Designing a minibinder against a bacterial DUF924 domain-containing protein

Target sequence: MCRANEILDFWFASRDEPDYGKPRKVWFAKEPEFDEEIRRRFLRDYEKAAAGNLDEWKESPDTCLALILLLDQFPRNIFREDPQAFATDWEALSTAHQAIAQGFDRQLLNVQRWFVYLPFVHSENIEHQRQAVKLFQKLSGDRDSASAIENAIRHRSVIERFGRFPHRNSILGRPSNPEEKEFLKQPGARF

Starting binder sequence: QDFLEEFFKEIFRLFKKAKKEFRKNDGKHNKEEKKAFYSAIYEFEKFMQAFEDKLEKKKKKSSSQ

In silico complex, binder last:
């Protein structure tokens, strides 16, 4: 699976690079050149995934992780401030469920497990949020995962409070209520 | 029970078909049409998930006898 390996080498770095197996700064920054490279190289793979034409990738840990990236992460880089960023979240979550049920997450690097679990974090469903926190807490022995665990807990607290992510309201054309408007004035409210 | 399940299955099937058809013609839609469609899809999927969850709870109650 050349395409899946190319996706993984791009996102996680190659084995011979210093960033391999470590958190990468580009994951946490909004860098237009990084987003444009994703669009240029992987938009067609995203389209195939969105059409349901890569289901064979669900058969192994690496290809399944690459499929989750295509369905969950890459649309967020390609379609910023656009509801299309979320259009395949349901499929990403279903794929993540299947990966976990097959034990694939336990065969991956700790930082790779973050991206298997992120589809649960991205859901506006409180049960998925509770699952996300439980999954990320299994990484509590990994020092590099501390901030990812905190991120999952923060997402859950927003859904507990509002039932949805207020920062998505303008993207989705949803009116914000007064409490959400006040929340959105705070630094870091847009995650 | 059977009617509600079949109705929900058909709605879900038609929804998947509509998403697929819209994606096949993605290049023929302007930005505003795309945003409107994907915003509607987002809210509809949330509704479908909530509805499916209620059906699963009802089934668990029935099967626990």
């Amino acid at each position: 699976m050349c395409r899946a390996n190319e996706i993984l080498d791009f996102w996680f770095a190659s084995r011979d690079e210093p960033d391999y197996g470590k958190p990468r700064k580009v994951w946490f920054a909004k860098e237009p050149e990084f987003d444009e490279e994703i669009r240029r190289r992987f938009l067609r793979d995203y389209e195939k995934a969105a059409a349901g034409n890569l289901d064979e990738w669900k058969e192994s840990p690496d290809t399944c992780l690459a499929l989750i990236l295509l369905l969950d992460q890459f649309p967020r880089n390609i379609f910023r401030e656009d509801p299309q960023a979320f259009a395949t979240d349901w499929e990403a979550l279903s794929t993540a469920h299947q990966a976990i049920a097959q034990g694939f997450d336990r065969q991956l690097l700790n930082v790779q497990r973050w991206f298997v679990y992120l589809p649960f974090v991205h859901s506006e469903n409180i049960e998925h949020q509770r699952q996300a926190v439980k999954l990320f807490q299994k990484l509590s022995g990994d020092r590099d995962s501390a901030s990812a665990i905190e991120n999952a807990i923060r997402h859950r607290s927003v859904i507990e409070r509002f039932g949805r992510f207020p920062h998505r309201n303008s993207i989705l054309g949803r009116p914000s209520n007064p409490e959400e408007k006040e929340f959105l004035k705070q630094p870091g409210a847009r995650f | 029970q059977d009617f509600l399940e079949e109705f929900f299955k058909e709605i879900f099937r038609l929804f998947k078909k509509a998403k697929k058809e819209f994606r096949k013609n993605d290049g023929k839609h302007n930005k505003e049409e795309k945003k409107a469609f994907y915003s509607a899809i987002y809210e509809f999927e949330k509704f479908m998930q909530a509805f499916e969850d209620k059906l699963e709870k009802k089934k668990k109650k029935s099967s626990s006898q």

All structures, and all verdicts on whether a mutation strengthens, weakens or preserves binding, are computed rather than measured.

1. Problem: The binder's K19 forms a salt bridge with target E91 and a hydrogen bond to the backbone of target A87. What does K19R do? Solution: Predicted binding is about the same, so the starting design remains the current lead. Arginine keeps the salt bridge and trades the backbone bond for contact with target W90, while binder D53 loses its hydrogen bond to target N125. Either positive side chain seems to serve.

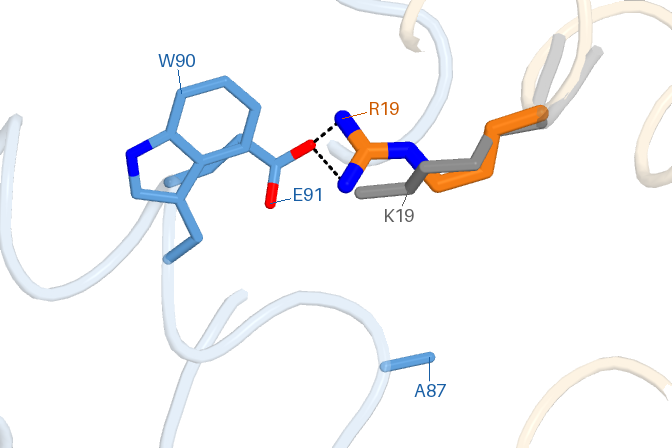
K19R, with the old side chain in gray, the new one in orange, and target A87, W90 and E91 in blue. Dashes in these pictures mark polar contacts in a single prediction; the text counts only contacts that most of the models share.

2. Problem: Binder K46 lies against target E124 and forms a salt bridge with it, but is also near the target's positive R174. How does K46F fare? Solution: The mutant is a poorer predicted binder. Phenylalanine still touches E124 but cannot pair with its charge, which suggests that the salt bridge outweighs any repulsion from R174.

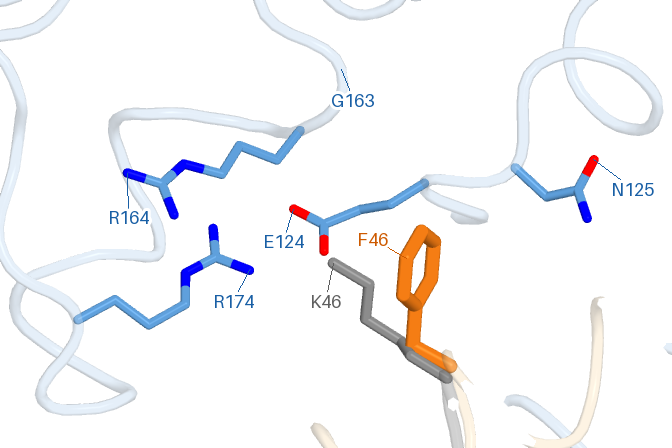
K46F beside target E124, N125, R164 and R174.

3. Problem: Binder E45 and M48 both rest against target W90, with E45 near the like charge of target E91. What follows from E45L with M48E? Solution: The pair is expected to hurt. L45 still touches W90 and binder Q49 gains contact with it, but E48 has no steady partner and binder F12 loses the ring. Replacing an oily side chain with a charge beside tryptophan may be the cost, though neither mutation is tested alone.

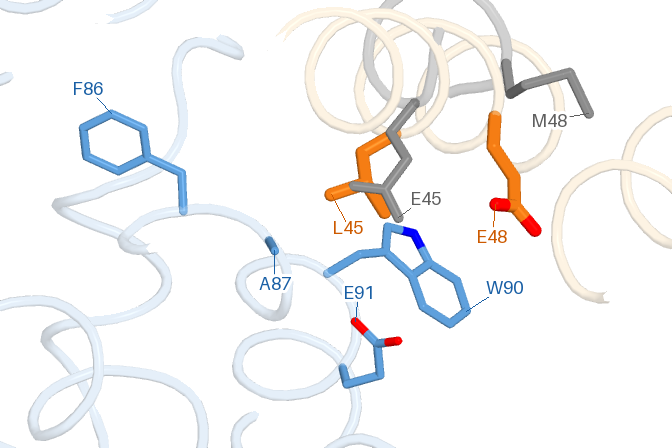
E45L and M48E near target F86, A87, W90 and E91.

4. Problem: Binder R23 touches target A50 and hydrogen-bonds to its backbone, while binder E52 grazes target W90. What happens with R23L and E52Q? Solution: Modelled binding hardly changes, and the current lead stays. Leucine keeps the A50 contact without the bond, Q52 makes no lasting contact, and binder K20 settles against target A51. The lost bond may be dispensable, or offset by the other changes.

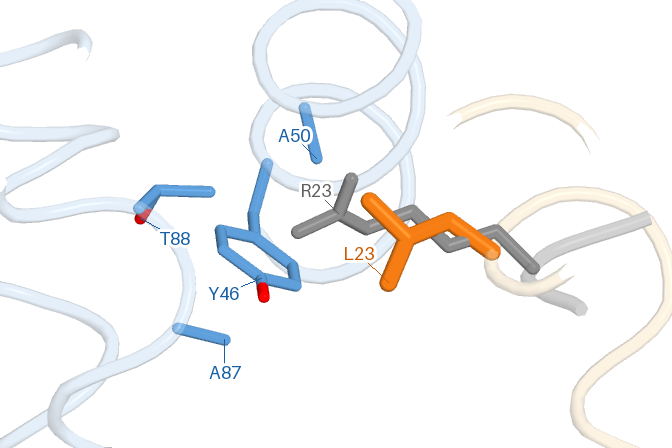
R23L with target Y46, A50, A87 and T88.

5. Problem: Binder E45 lies on target W90, close to the target's negative E91. What is the effect of E45M? Solution: Predicted binding holds level, and the mutation is not kept. Methionine removes the like-charge pairing and touches target D89 and W90. Hydrogen bonds also appear from binder K35 to the target's S170 backbone and from binder E52 to W90. These additions do not explain the flat result.

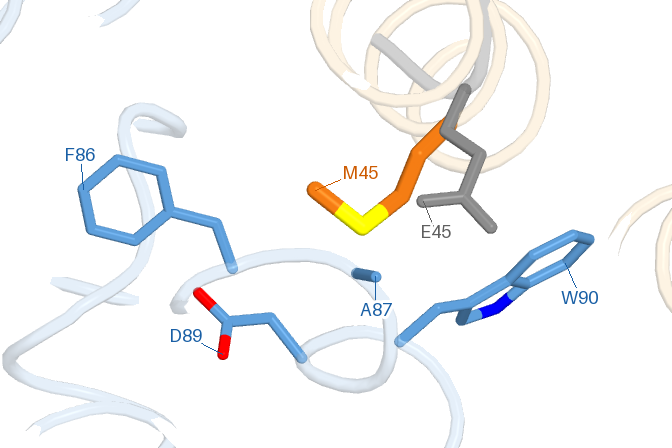
E45M among target F86, A87, D89 and W90.

6. Problem: E45A cuts the same binder side chain, the one against target W90, back to a methyl group. How does this mutant compare? Solution: It is predicted to bind about as well as the current lead, which stays. Alanine only brushes W90, and the bond from binder D53 to target N125 disappears. Position 45 apparently contributes little, which casts further suspicion on M48E in mutant 3.

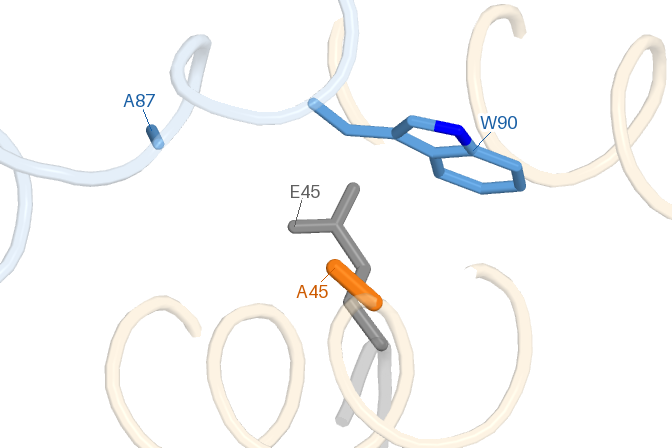
E45A next to target A87 and W90.

7. Problem: Binder Y42 nestles against target F86, E124 and L172 and hydrogen-bonds to target E124 and R168. Binder E52 just reaches target W90. What do Y42R and E52M do together? Solution: The mutant is predicted to bind far more weakly. No reliable bound arrangement emerges, so its contacts cannot be read. Losing tyrosine's ring and hydroxyl while bringing a positive charge near R168 is the likelier cause, although E52M may contribute.

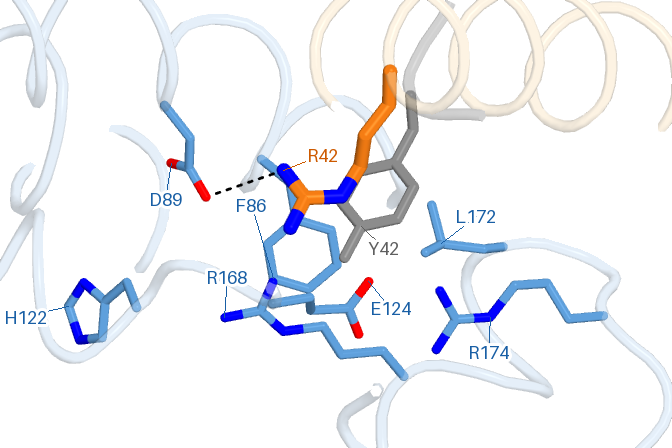
Y42R with target residues including F86, E124, R168 and L172.

8. Problem: K46E reverses the charge of the binder lysine that pairs with target E124 near target R174. What is the result? Solution: The reversal is expected to hurt. E46 faces the like charge of E124, and binder E43 loses its salt bridge to R174. Together with K46F, this suggests that position 46 needs a positive charge.

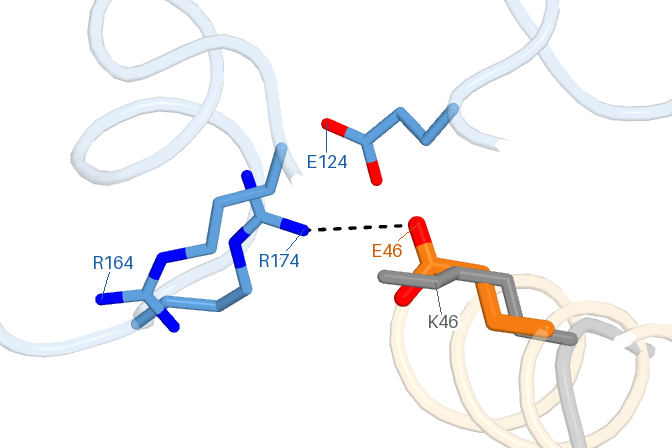
K46E near target E124, R164 and R174.

9. Problem: Binder K20 makes only glancing contact with target A51. What does K20T do? Solution: The mutant is a better predicted binder and becomes the current lead. Threonine sits against A51, and its short, branched side chain may fit this small nonpolar residue better than flexible lysine does. Binder K19 now leans on target A87, and binder K35 hydrogen-bonds to the target's S170 backbone. At target W90, binder Q49 takes over from E45 and M48, so the benefit may not be purely local.

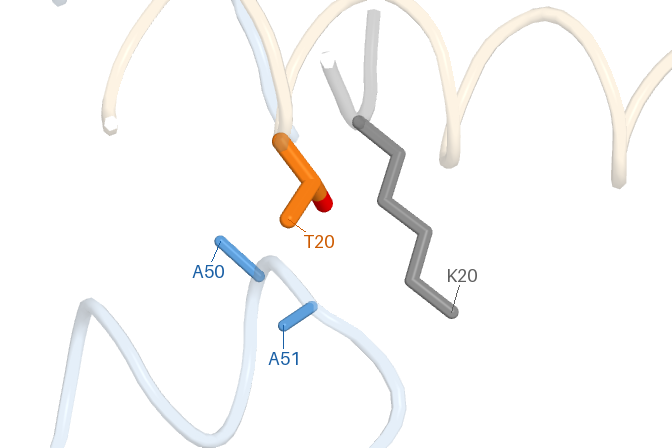
K20T beside target A50 and A51.

10. Problem: In the current lead, binder R23 touches target A50, while binder S39 touches target L172 and hydrogen-bonds to its backbone. How do R23K and S39Q fare together? Solution: Predicted binding is much weaker. K23 touches A50 and bonds to its backbone. Q39 contacts target P83 and L172, but its backbone bond goes to target I171. Three binder-to-target contacts vanish: F12 to W90, K19's packing against A87, and K35 to S170. The longer glutamine may displace the binder, but its effect cannot be separated from that of R23K.

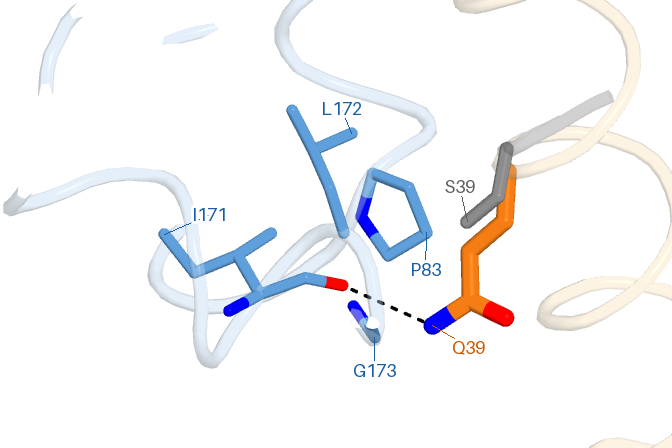
S39Q with target P83, I171, L172 and G173.

11. Problem: Binder Q49 lies against target W90 and H128, and binder D53 hydrogen-bonds to target N125. What comes of Q49E with D53V? Solution: This mutant is predicted to bind more tightly, and both mutations join K20T in the current lead. E49 keeps the same neighbors, while V53 gives up the bond and rests against target E127. Valine may suit the carbon stretch of that glutamate better than another acid does, though either mutation could supply the gain.

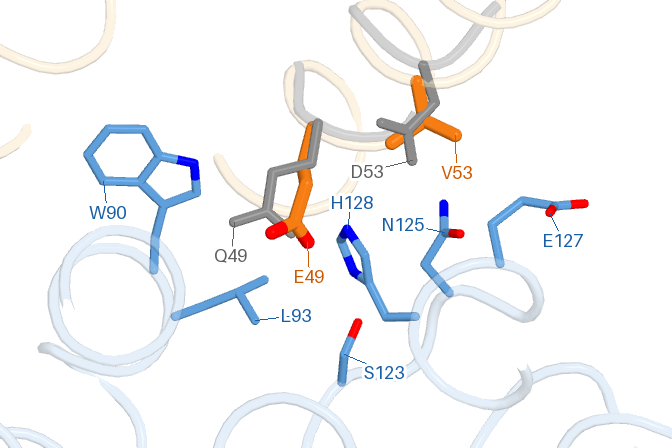
Q49E and D53V with target residues including W90, N125, E127 and H128.

12. Problem: Binder K57 touches target E127 and forms a salt bridge with it, near the target's positive R130. What does K57F do? Solution: A poorer predicted binder results. The ring keeps contact with E127, but the salt bridge is gone. As at position 46, the charge pair seems worth more than relief from a nearby like charge.

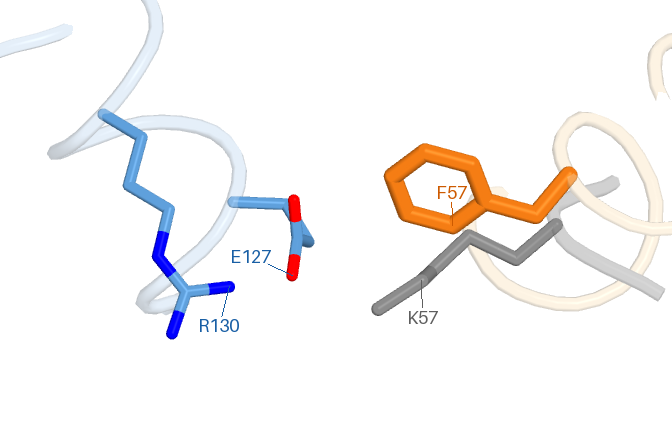
K57F beside target E127 and R130.

13. Problem: Binder K16 skims target A50, A51, G52 and E91, and binder S39 touches target L172 and bonds to its backbone. What happens with K16N and S39I? Solution: The pair is expected to hurt greatly. N16 has no stable contact, and I39 touches target P83 and L172 without the bond. Binder K19 and K35 also lose their bonds to the target backbone. The parallel with S39Q suggests that position 39 needs a small residue able to bond to L172, though both mutants carry a second mutation.

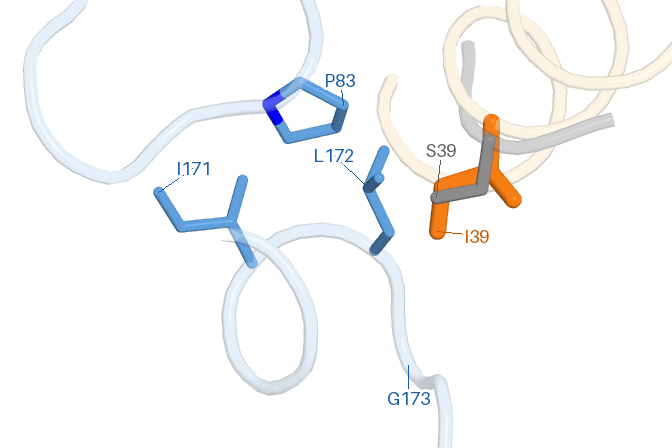
S39I with target P83, I171, L172 and G173.

14. Problem: Binder R23 contacts target A50, and binder Y38 lies across target P83, Q84 and A87, hydrogen-bonding to Q84. How does R23I with Y38F compare? Solution: It is predicted to bind more weakly. I23 reaches target Y46, E47 and A50, and F38 keeps the ring contacts without the bond. Binder E52 gains contact with target W90, but binder K35 loses its bond to target S170 and binder K57 its packing against target E127. Since leucine is tolerated at 23 in mutant 4, the missing hydroxyl is a plausible cause, though isoleucine may also matter.

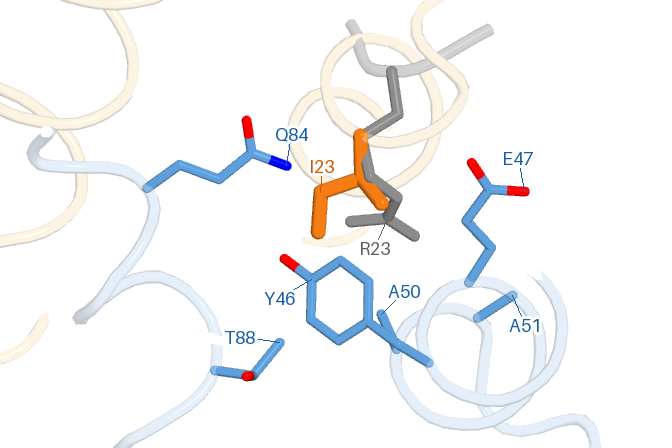
R23I with target residues including Y46, E47, A50 and A51.

15. Problem: Binder E43 forms a salt bridge with target R174. What is the effect of E43K? Solution: The mutant is a far poorer predicted binder. K43 scarcely reaches R174, and binder R23 loses contact with target A50. Turning an attraction into a repulsion probably accounts for the drop.

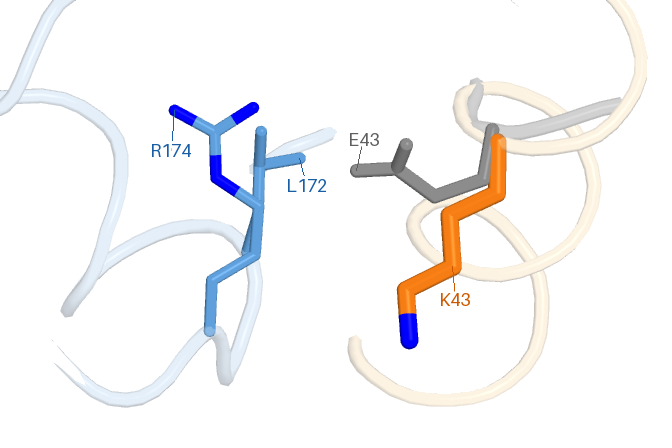
E43K near target L172 and R174.

The best design overall carries K20T, Q49E and D53V. It is a far better predicted binder than the starting design, and its interface is modelled with confidence.

Final sequence: QDFLEEFFKEIFRLFKKAKTEFRKNDGKHNKEEKKAFYSAIYEFEKFMEAFEVKLEKKKKKSSSQ

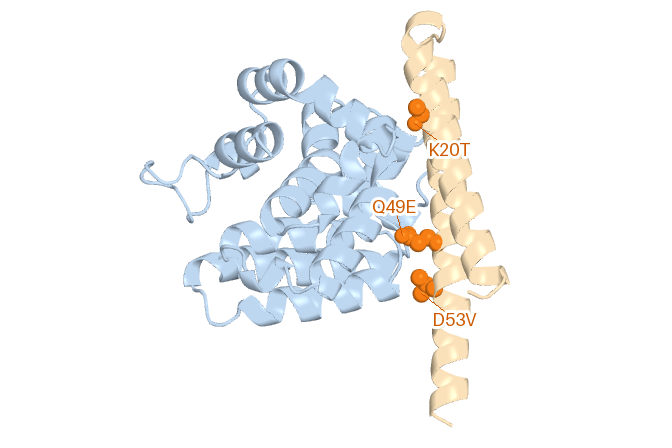
The final complex, with the target in pale blue, the binder in pale orange, and the side chains from K20T, Q49E and D53V as orange spheres.

Against this target, the predictions favor keeping two binder tyrosines that offer both a ring and a hydrogen bond: Y42 at target F86, E124, R168 and L172, and Y38 at target P83, Q84 and A87. Between them, a small S39 bonds to the target's L172 backbone. The evidence for all three comes from paired mutations. Single mutations support matching the target's charges, with an acid at binder 43 for R174 and lysines at binder 46 and 57 for E124 and E127.

The predictions also favor compact threonine at binder 20 against target A51, and binder E49 with V53 along target W90, H128 and E127. Binder position 19 accepts lysine or arginine opposite target E91, and 45 accepts glutamate, methionine or alanine. The changes to avoid are reversing the charge at 43 or 46, trading the salt bridge at 46 or 57 for an aromatic ring and, less certainly, enlarging 39, replacing either tyrosine or placing an acid at 48.